Designing a minibinder for a GP-PDE domain-containing protein

The target is a GP-PDE domain-containing protein from Gemmatimonadota.

Target sequence, possibly a single domain: MASDPLALSGAVEIIAHRGFSARAPENTIAALTLALEEGATAVEFDLRTAGDGNPVLMHDETLNRTTNGIGNVEELSLEQLAQLDAGSWFNSTFEGERVPSLTEALECLKVQVKTIFAELKGGGKNQNLLNVVSITRAAGLLEKTVFIAKDWSLLDELRRHAPEALIGPIVERREQTQGALTRFTNDPRCLLDFDARILLQDPKIALYAKQNGMEIAVWTVDKIADAELLLNLGVRRITTNQVGRMLAWARTL

Starting 94-residue minibinder: MLSESEEEILELAREIAEETAGEYYDSSNHEYDDSFLSEFLSKNPDLIDDEDDKEYIRNMARSFMYHYKRFGGSDEVIDELLDNFSEQLENRFR

Here is the predicted structure of the unmutated complex.
């Protein structure tokens, strides 16, 4: 009997959004390691594809907001991206942080992490989901990584390369809920990754998902009152920018 | 979904970004000074009572100043930076 790949041992799993992004620059090694140092066992980060096909951690299509570079991520190679300063935009103590490759991110996480939420942003012309799977499998972390995406076709494509992969279709609008439930019901390797506002506004959705055997994660929850309401609805996976606050709350459960 | 406190934090961040863009831009200025932000937050503890929230807003203001120095102070660039800052802030607290 294979174990339940989405089983939780505690009351709630706190997922550090782009790492501990409140205290360190998002999508960097510093943010990921700080989250683990503060006691998080789960992290989330964003994947885009560099010009040479290598997966890198970056939320935006462009370099402008989170690095000292200008222009599109997809126009630079991994080596060129690694030359950029990805920390000074946040504050000077992080000068010298780099845009991490997926390989570098997984290396810093592998000893301590229990769950990784890796968002596939898509849209890049050099997108290579086989490469994402291969790197994650080589790190020994495929069984701990939930691939999430707003474009559900990316999850289908990823699963053609790794049928065993854990996936999380992102539900960002209420009208997508029935489609997600219909398409992904009875998949023990799938969770639904909801905008928390959908469940807070219509709690029956969480009940329907539970009745259909679907696990749920939510984003982005930075207020304890909301986290408590969601936990009362049976939601046990919470993505947050406020890692310290949410971990302290989780310890009281 | 935004509470009254979250809306106040976003409005505060917008005000800080606008003041920072107007007060701290200097083509010869090579260092961001956040003492104004720290003093403002200390005088308004009821708006922000969590140190992680305070630090988040400080880092957004620093990020705005970092980009303001890079792109200059033209009205068009300032408007683009403020729109970008507002969008990022809403995404963080939405």

The target site consists mostly of loops, around Ala22, Asn64 to Ile70, Ser88 to Ser92, Asp222, Lys223, Asn241 and Gln242, with Arg197 and Arg245 on helices. All structures and binding changes here are computed, and none is confirmed by measurement. Each design modifies the baseline, the best binder so far.

1. Is binding better, worse or tied with phenylalanine in place of Asp52, serine in place of Asp53 and lysine in place of Asn59? Worse, by prediction. These substitutions remove two negative charges from binder helix 3 and add a positive one. Neither this design nor the starting one can be placed reliably on the target, so contacts cannot explain the difference.

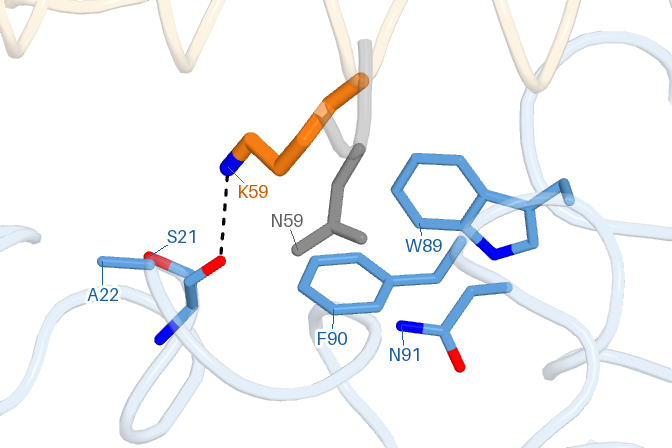
Lysine in place of Asn59 near target Ala22 and Phe90, with the old side chain gray, the new one orange and target residues blue. Here and below, any dashes link polar atoms that lie close in one sampled model; a bond that most other predictions lack is treated as absent in the text.

2. Are glutamate in place of His30, glutamine in place of Arg62 and tyrosine in place of Arg92 likely to strengthen binding? Yes, a large gain is predicted, and this becomes the baseline. The binder now has a well-defined placement. Its Tyr92 rests against target Asp222 and Gln242, hydrogen bonding to the latter. Gln62 grazes target Trp89, Phe90 and Asn91, while Glu30 has no consistent partner. No single substitution can take the credit.

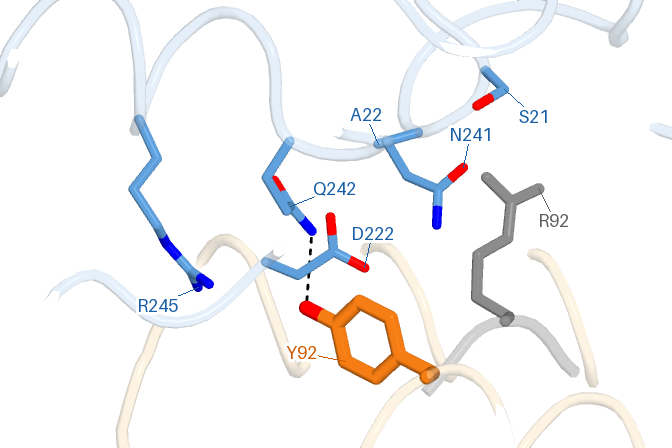
Tyrosine in place of Arg92, near target Asp222, Gln242 and Arg245.

3. What do tyrosine in place of Gln62, arginine in place of Ser63 and arginine in place of Tyr66 do to affinity? They reduce predicted affinity sharply. Ser63 and Tyr66 both lie against target Trp89, and the variant has no reliable placement. Two long, charged side chains may fit poorly around that ring.

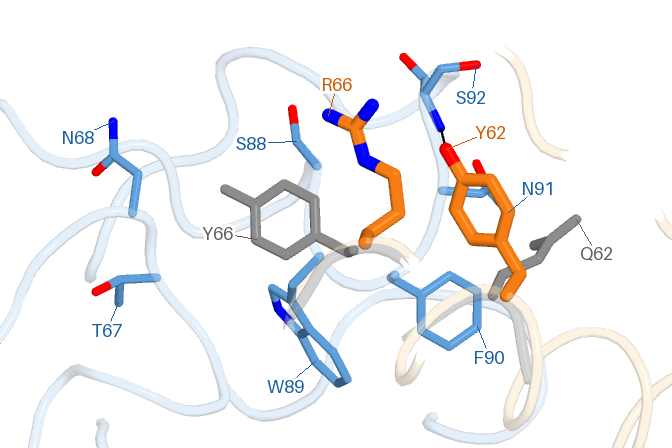
Tyrosine in place of Gln62 and arginine in place of Tyr66, near target Ser88 to Ser92.

4. With alanine in place of Ser63 and leucine in place of Phe71, would binding stay the same? No, it is predicted to increase, and both are carried forward. Position 63 still touches target Trp89, and position 71 still touches target Ile70. Either nonpolar replacement might fit its partner better, and this comparison cannot separate them.

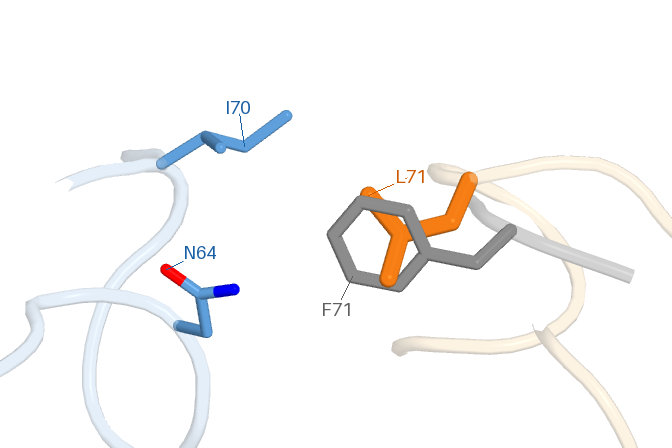
Leucine in place of Phe71, near target Asn64 and Ile70.

5. How does a design rate with histidine in place of Glu31, arginine in place of Asn59 and methionine in place of His67? Far worse in predicted binding, with no dependable placement. In the baseline, Glu31 hydrogen bonds to target Ser92, Asn59 to the backbone of target Ala22, and His67 to that of target Asn64 and Arg65. Disrupting these bonds plausibly contributes.

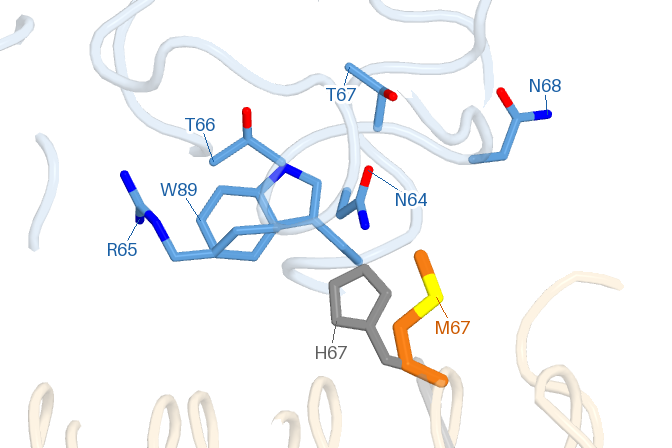
Methionine in place of His67, overlaid on the earlier pose near target Asn64 and Arg65.

6. Is binding likely to strengthen with tryptophan in place of Asp50, serine in place of Tyr56 and asparagine in place of Arg70? No, it is expected to weaken greatly, and the placement becomes uncertain. Asp50 pairs with target Arg245, Tyr56 lies against target Ala22 and Asn241, and Arg70 hydrogen bonds to the target backbone at Asn64, Thr67, Asn68 and Gly69. The replacements lack the charge, ring and reach that probably sustain those contacts.

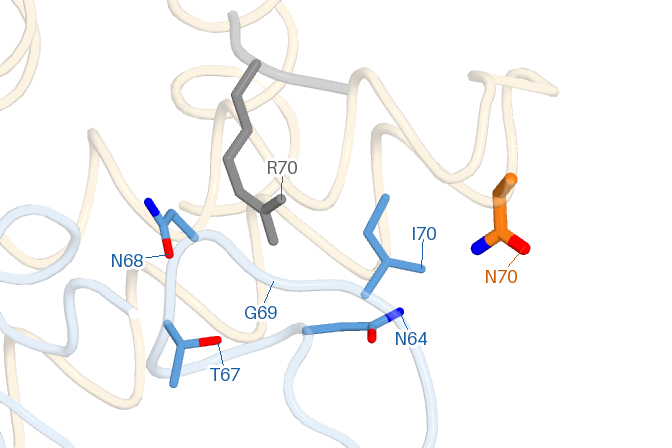
Asparagine in place of Arg70, overlaid on the earlier pose near target Asn64 and Thr67 to Gly69.

7. What happens to affinity with glycine in place of Asp53 and isoleucine in place of Ala63? Computed affinity falls steeply, and no clear binding position remains. Glycine gives up Asp53's salt bridge to target Arg245 and may loosen helix 3. Branched isoleucine may also crowd target Trp89, where alanine fits.

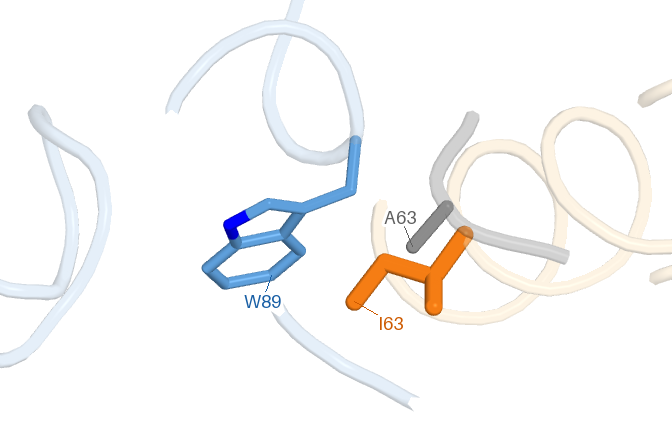
Isoleucine in place of Ala63, beside target Trp89.

8. Would binding be unchanged with isoleucine in place of Tyr66, methionine in place of His67 and tyrosine in place of Arg70? No, a large decrease is predicted, without a trustworthy placement. Tyr66 lies against target Ser88 and Trp89, while His67 and Arg70 hold the backbone of the target's Asn64 loop. Replacing all three probably loosens the grip on both loops.

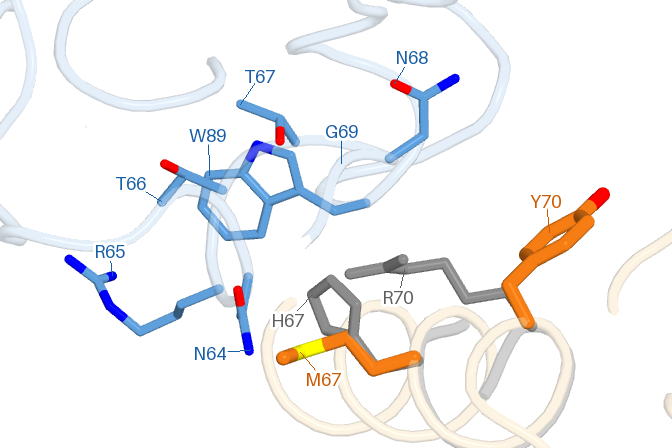
Tyrosine in place of Arg70 and methionine in place of His67, overlaid on the earlier pose near target Asn64 to Gly69.

9. Is serine in place of Ala63 better, worse or a tie? A tie in predicted binding, so alanine stays. Both small side chains fit against target Trp89, suggesting that size matters more than polarity here. This reversal also points to Leu71 as the likely source of the gain in design 4.

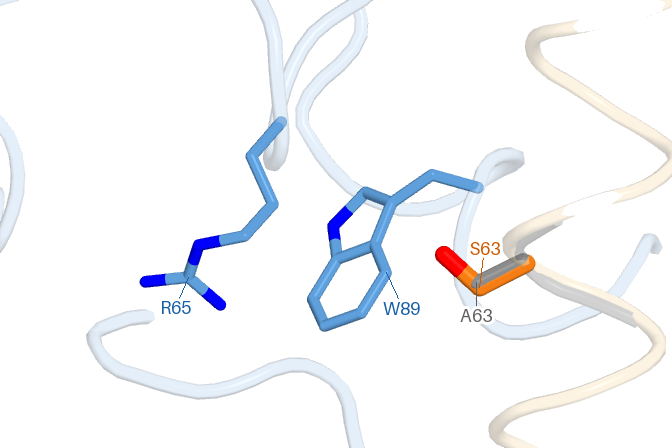
Serine in place of Ala63, near target Arg65 and Trp89.

10. Is glycine in place of Asp33 likely to strengthen binding? Yes, the predicted gain is large, making this the baseline. Neither residue at this helix 2 position steadily contacts the target. Elsewhere, binder Glu30 gains hydrogen bonds to the side chain and backbone of target Ser92, and binder Asp52 gains a salt bridge to target Arg245, while binder Tyr56 leaves target Asn241. Glycine's flexibility may permit a better fit.

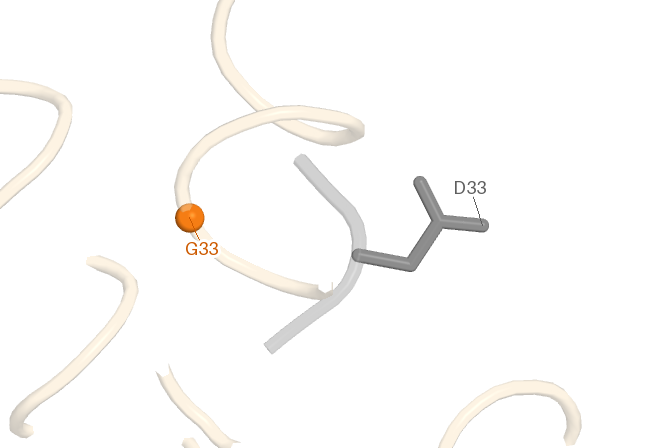
Glycine in place of Asp33, with the old binder overlaid on the new pose and no target residue nearby.

11. What does leucine in place of Tyr66 do to affinity? It greatly reduces modelled affinity and leaves the placement unresolved. Leucine is hydrophobic but lacks tyrosine's flat ring and hydroxyl, so the contact with target Ser88 and Trp89 seems to need more than a greasy side chain.

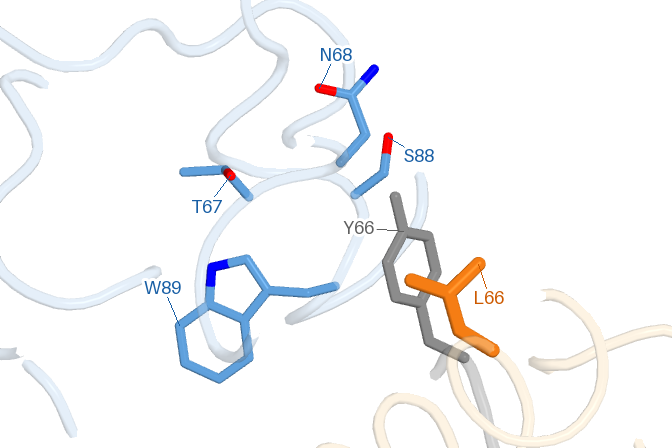
Leucine in place of Tyr66, near target Ser88 and Trp89.

12. If tryptophan in place of Gln88 were the only difference, would binding remain the same? No, it is predicted to decrease. Gln88 on binder helix 4 leans on target Arg65, whereas the bulkier tryptophan finds no lasting partner. Binder Glu6, Arg70 and Tyr92 lose contacts with target Lys223, Thr67 and Asp222, respectively. A new salt bridge from binder Glu90 to target Arg197 and a hydrogen bond from Tyr92's backbone to target Lys223 apparently do not compensate.

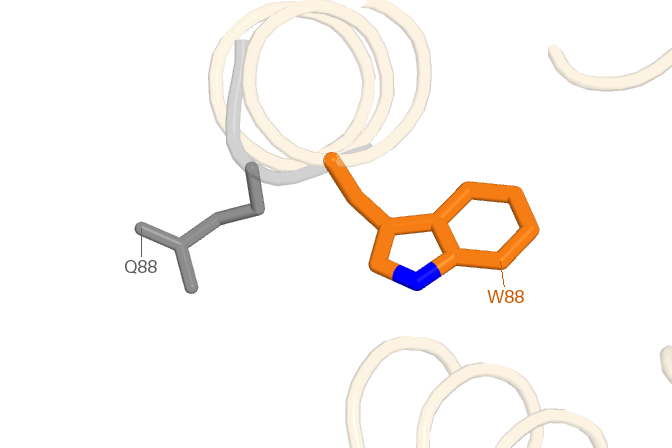
Tryptophan in place of Gln88, with the old binder overlaid on the new pose and no target residue nearby.

13. How does phenylalanine in place of His67 rate against the baseline? Far worse for computed binding, with no settled placement. Phenylalanine keeps a ring but has no ring nitrogens, suggesting that histidine's hydrogen bonds to the backbone of target Asn64 and Arg65 are important.

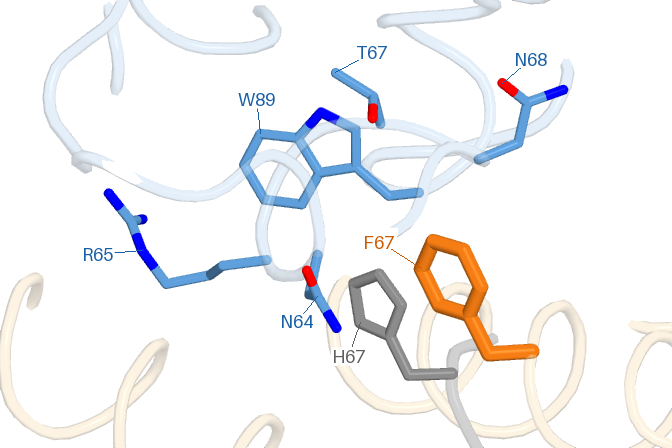
Phenylalanine in place of His67, near target Asn64, Arg65 and Trp89.

14. Is glutamine in place of Tyr66 likely to tighten binding? No, much weaker binding is predicted, and the placement is doubtful. Glutamine can hydrogen bond but, like leucine, offers target Ser88 and Trp89 no aromatic face. The ring is probably what both are missing.

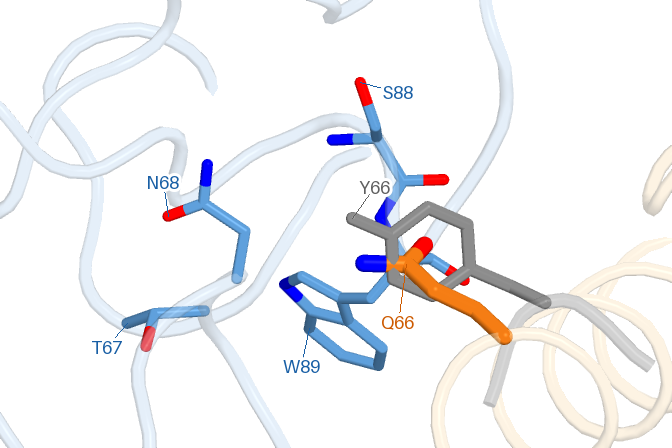
Glutamine in place of Tyr66, near target Ser88 and Trp89.

15. What do arginine in place of Ser5, tyrosine in place of Gln62 and phenylalanine in place of His67 do to affinity? They lower predicted affinity greatly. Position 5, previously without a partner, puts positive charge near target Lys223. Tyr62 trades glutamine's hydrogen bond to the target backbone at Phe90 for one at Ser92, and lies along target Trp89 to Asn91. Phe67 touches target Arg65 and Trp89 without histidine's hydrogen bonds, and binder Glu30 and Arg70 lose some of theirs. The added packing seemingly cannot offset repulsion and lost bonds.

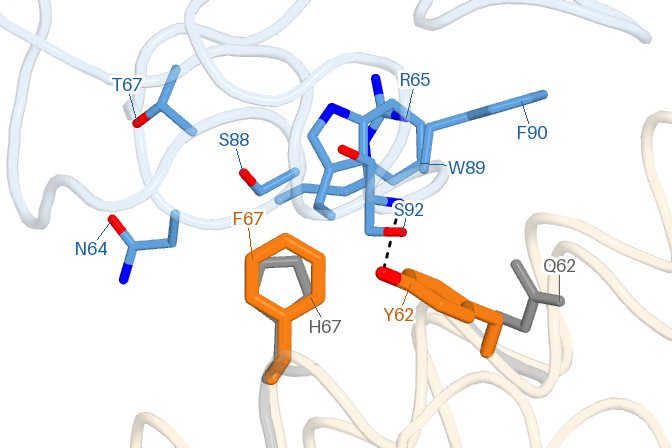
Phenylalanine in place of His67 and tyrosine in place of Gln62, near target Arg65, Trp89, Phe90 and Ser92.

16. Would binding hold steady with leucine in place of Glu8, arginine in place of Ala63 and glutamine in place of Tyr66? No, it is expected to drop sharply, with no credible placement. Glu8 has no regular target contact, and arginine at 63 may crowd target Trp89. Glutamine at 66 causes a large predicted loss by itself, so the effects of the other two remain unclear.

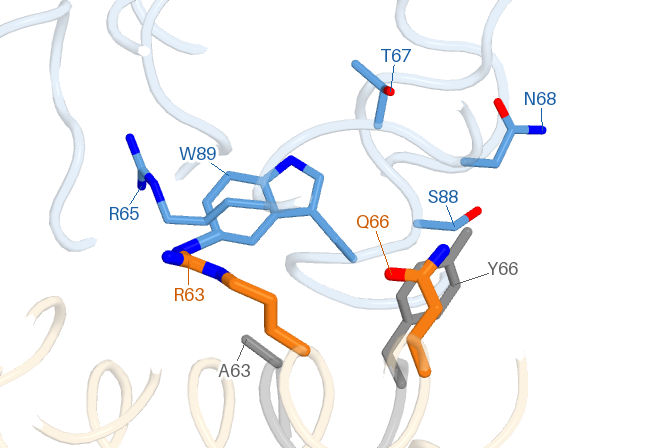
Glutamine in place of Tyr66 and arginine in place of Ala63, near target Arg65, Ser88 and Trp89.

The best overall is design 10, predicted to bind far better than the start. It carries the substituted residues Glu30, Gly33, Gln62, Ala63, Leu71 and Tyr92.

Its sequence: MLSESEEEILELAREIAEETAGEYYDSSNEEYGDSFLSEFLSKNPDLIDDEDDKEYIRNMAQAFMYHYKRLGGSDEVIDELLDNFSEQLENYFR

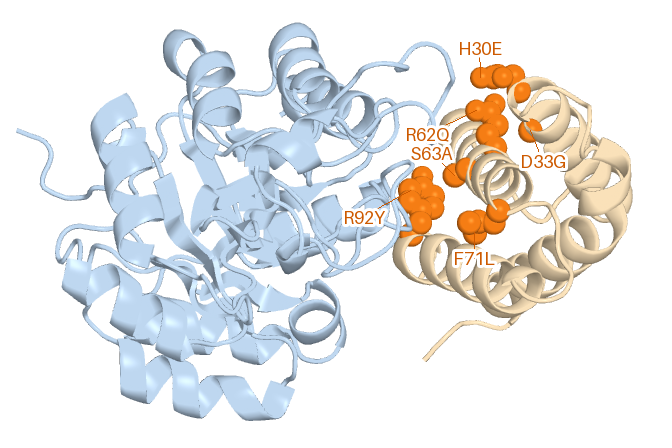
The whole final complex, with the target pale blue, the binder pale orange and side chains that differ from the start as orange spheres.

What does this target want from a binder? The predictions favor an interface centered on binder helix 3. Aromatic Tyr66 and a small alanine or serine at 63 sit against target Trp89, while His67 and Arg70 hydrogen bond to the backbone of the target's Asn64 loop. Single substitutions support Tyr66 and His67, whereas Arg70 is only changed in combinations. Binder Asn59, Met60 and Gln62 meet target Phe90, and leucine seems preferable to phenylalanine at 71.

Around this core, the models favor acidic binder residues at 50, 52 and 53 facing target Arg245, and at 6 facing target Lys223. They also favor binder Glu30 by target Ser92, Gln88 against target Arg65, Tyr92 against target Asp222 and Gln242, and glycine at 33, apparently for an indirect effect. They argue against losing the ring at 66, losing hydrogen bonding at 67 or putting tryptophan at 88. Less certainly, they disfavor bulk at 63 and positive charge near target Lys223.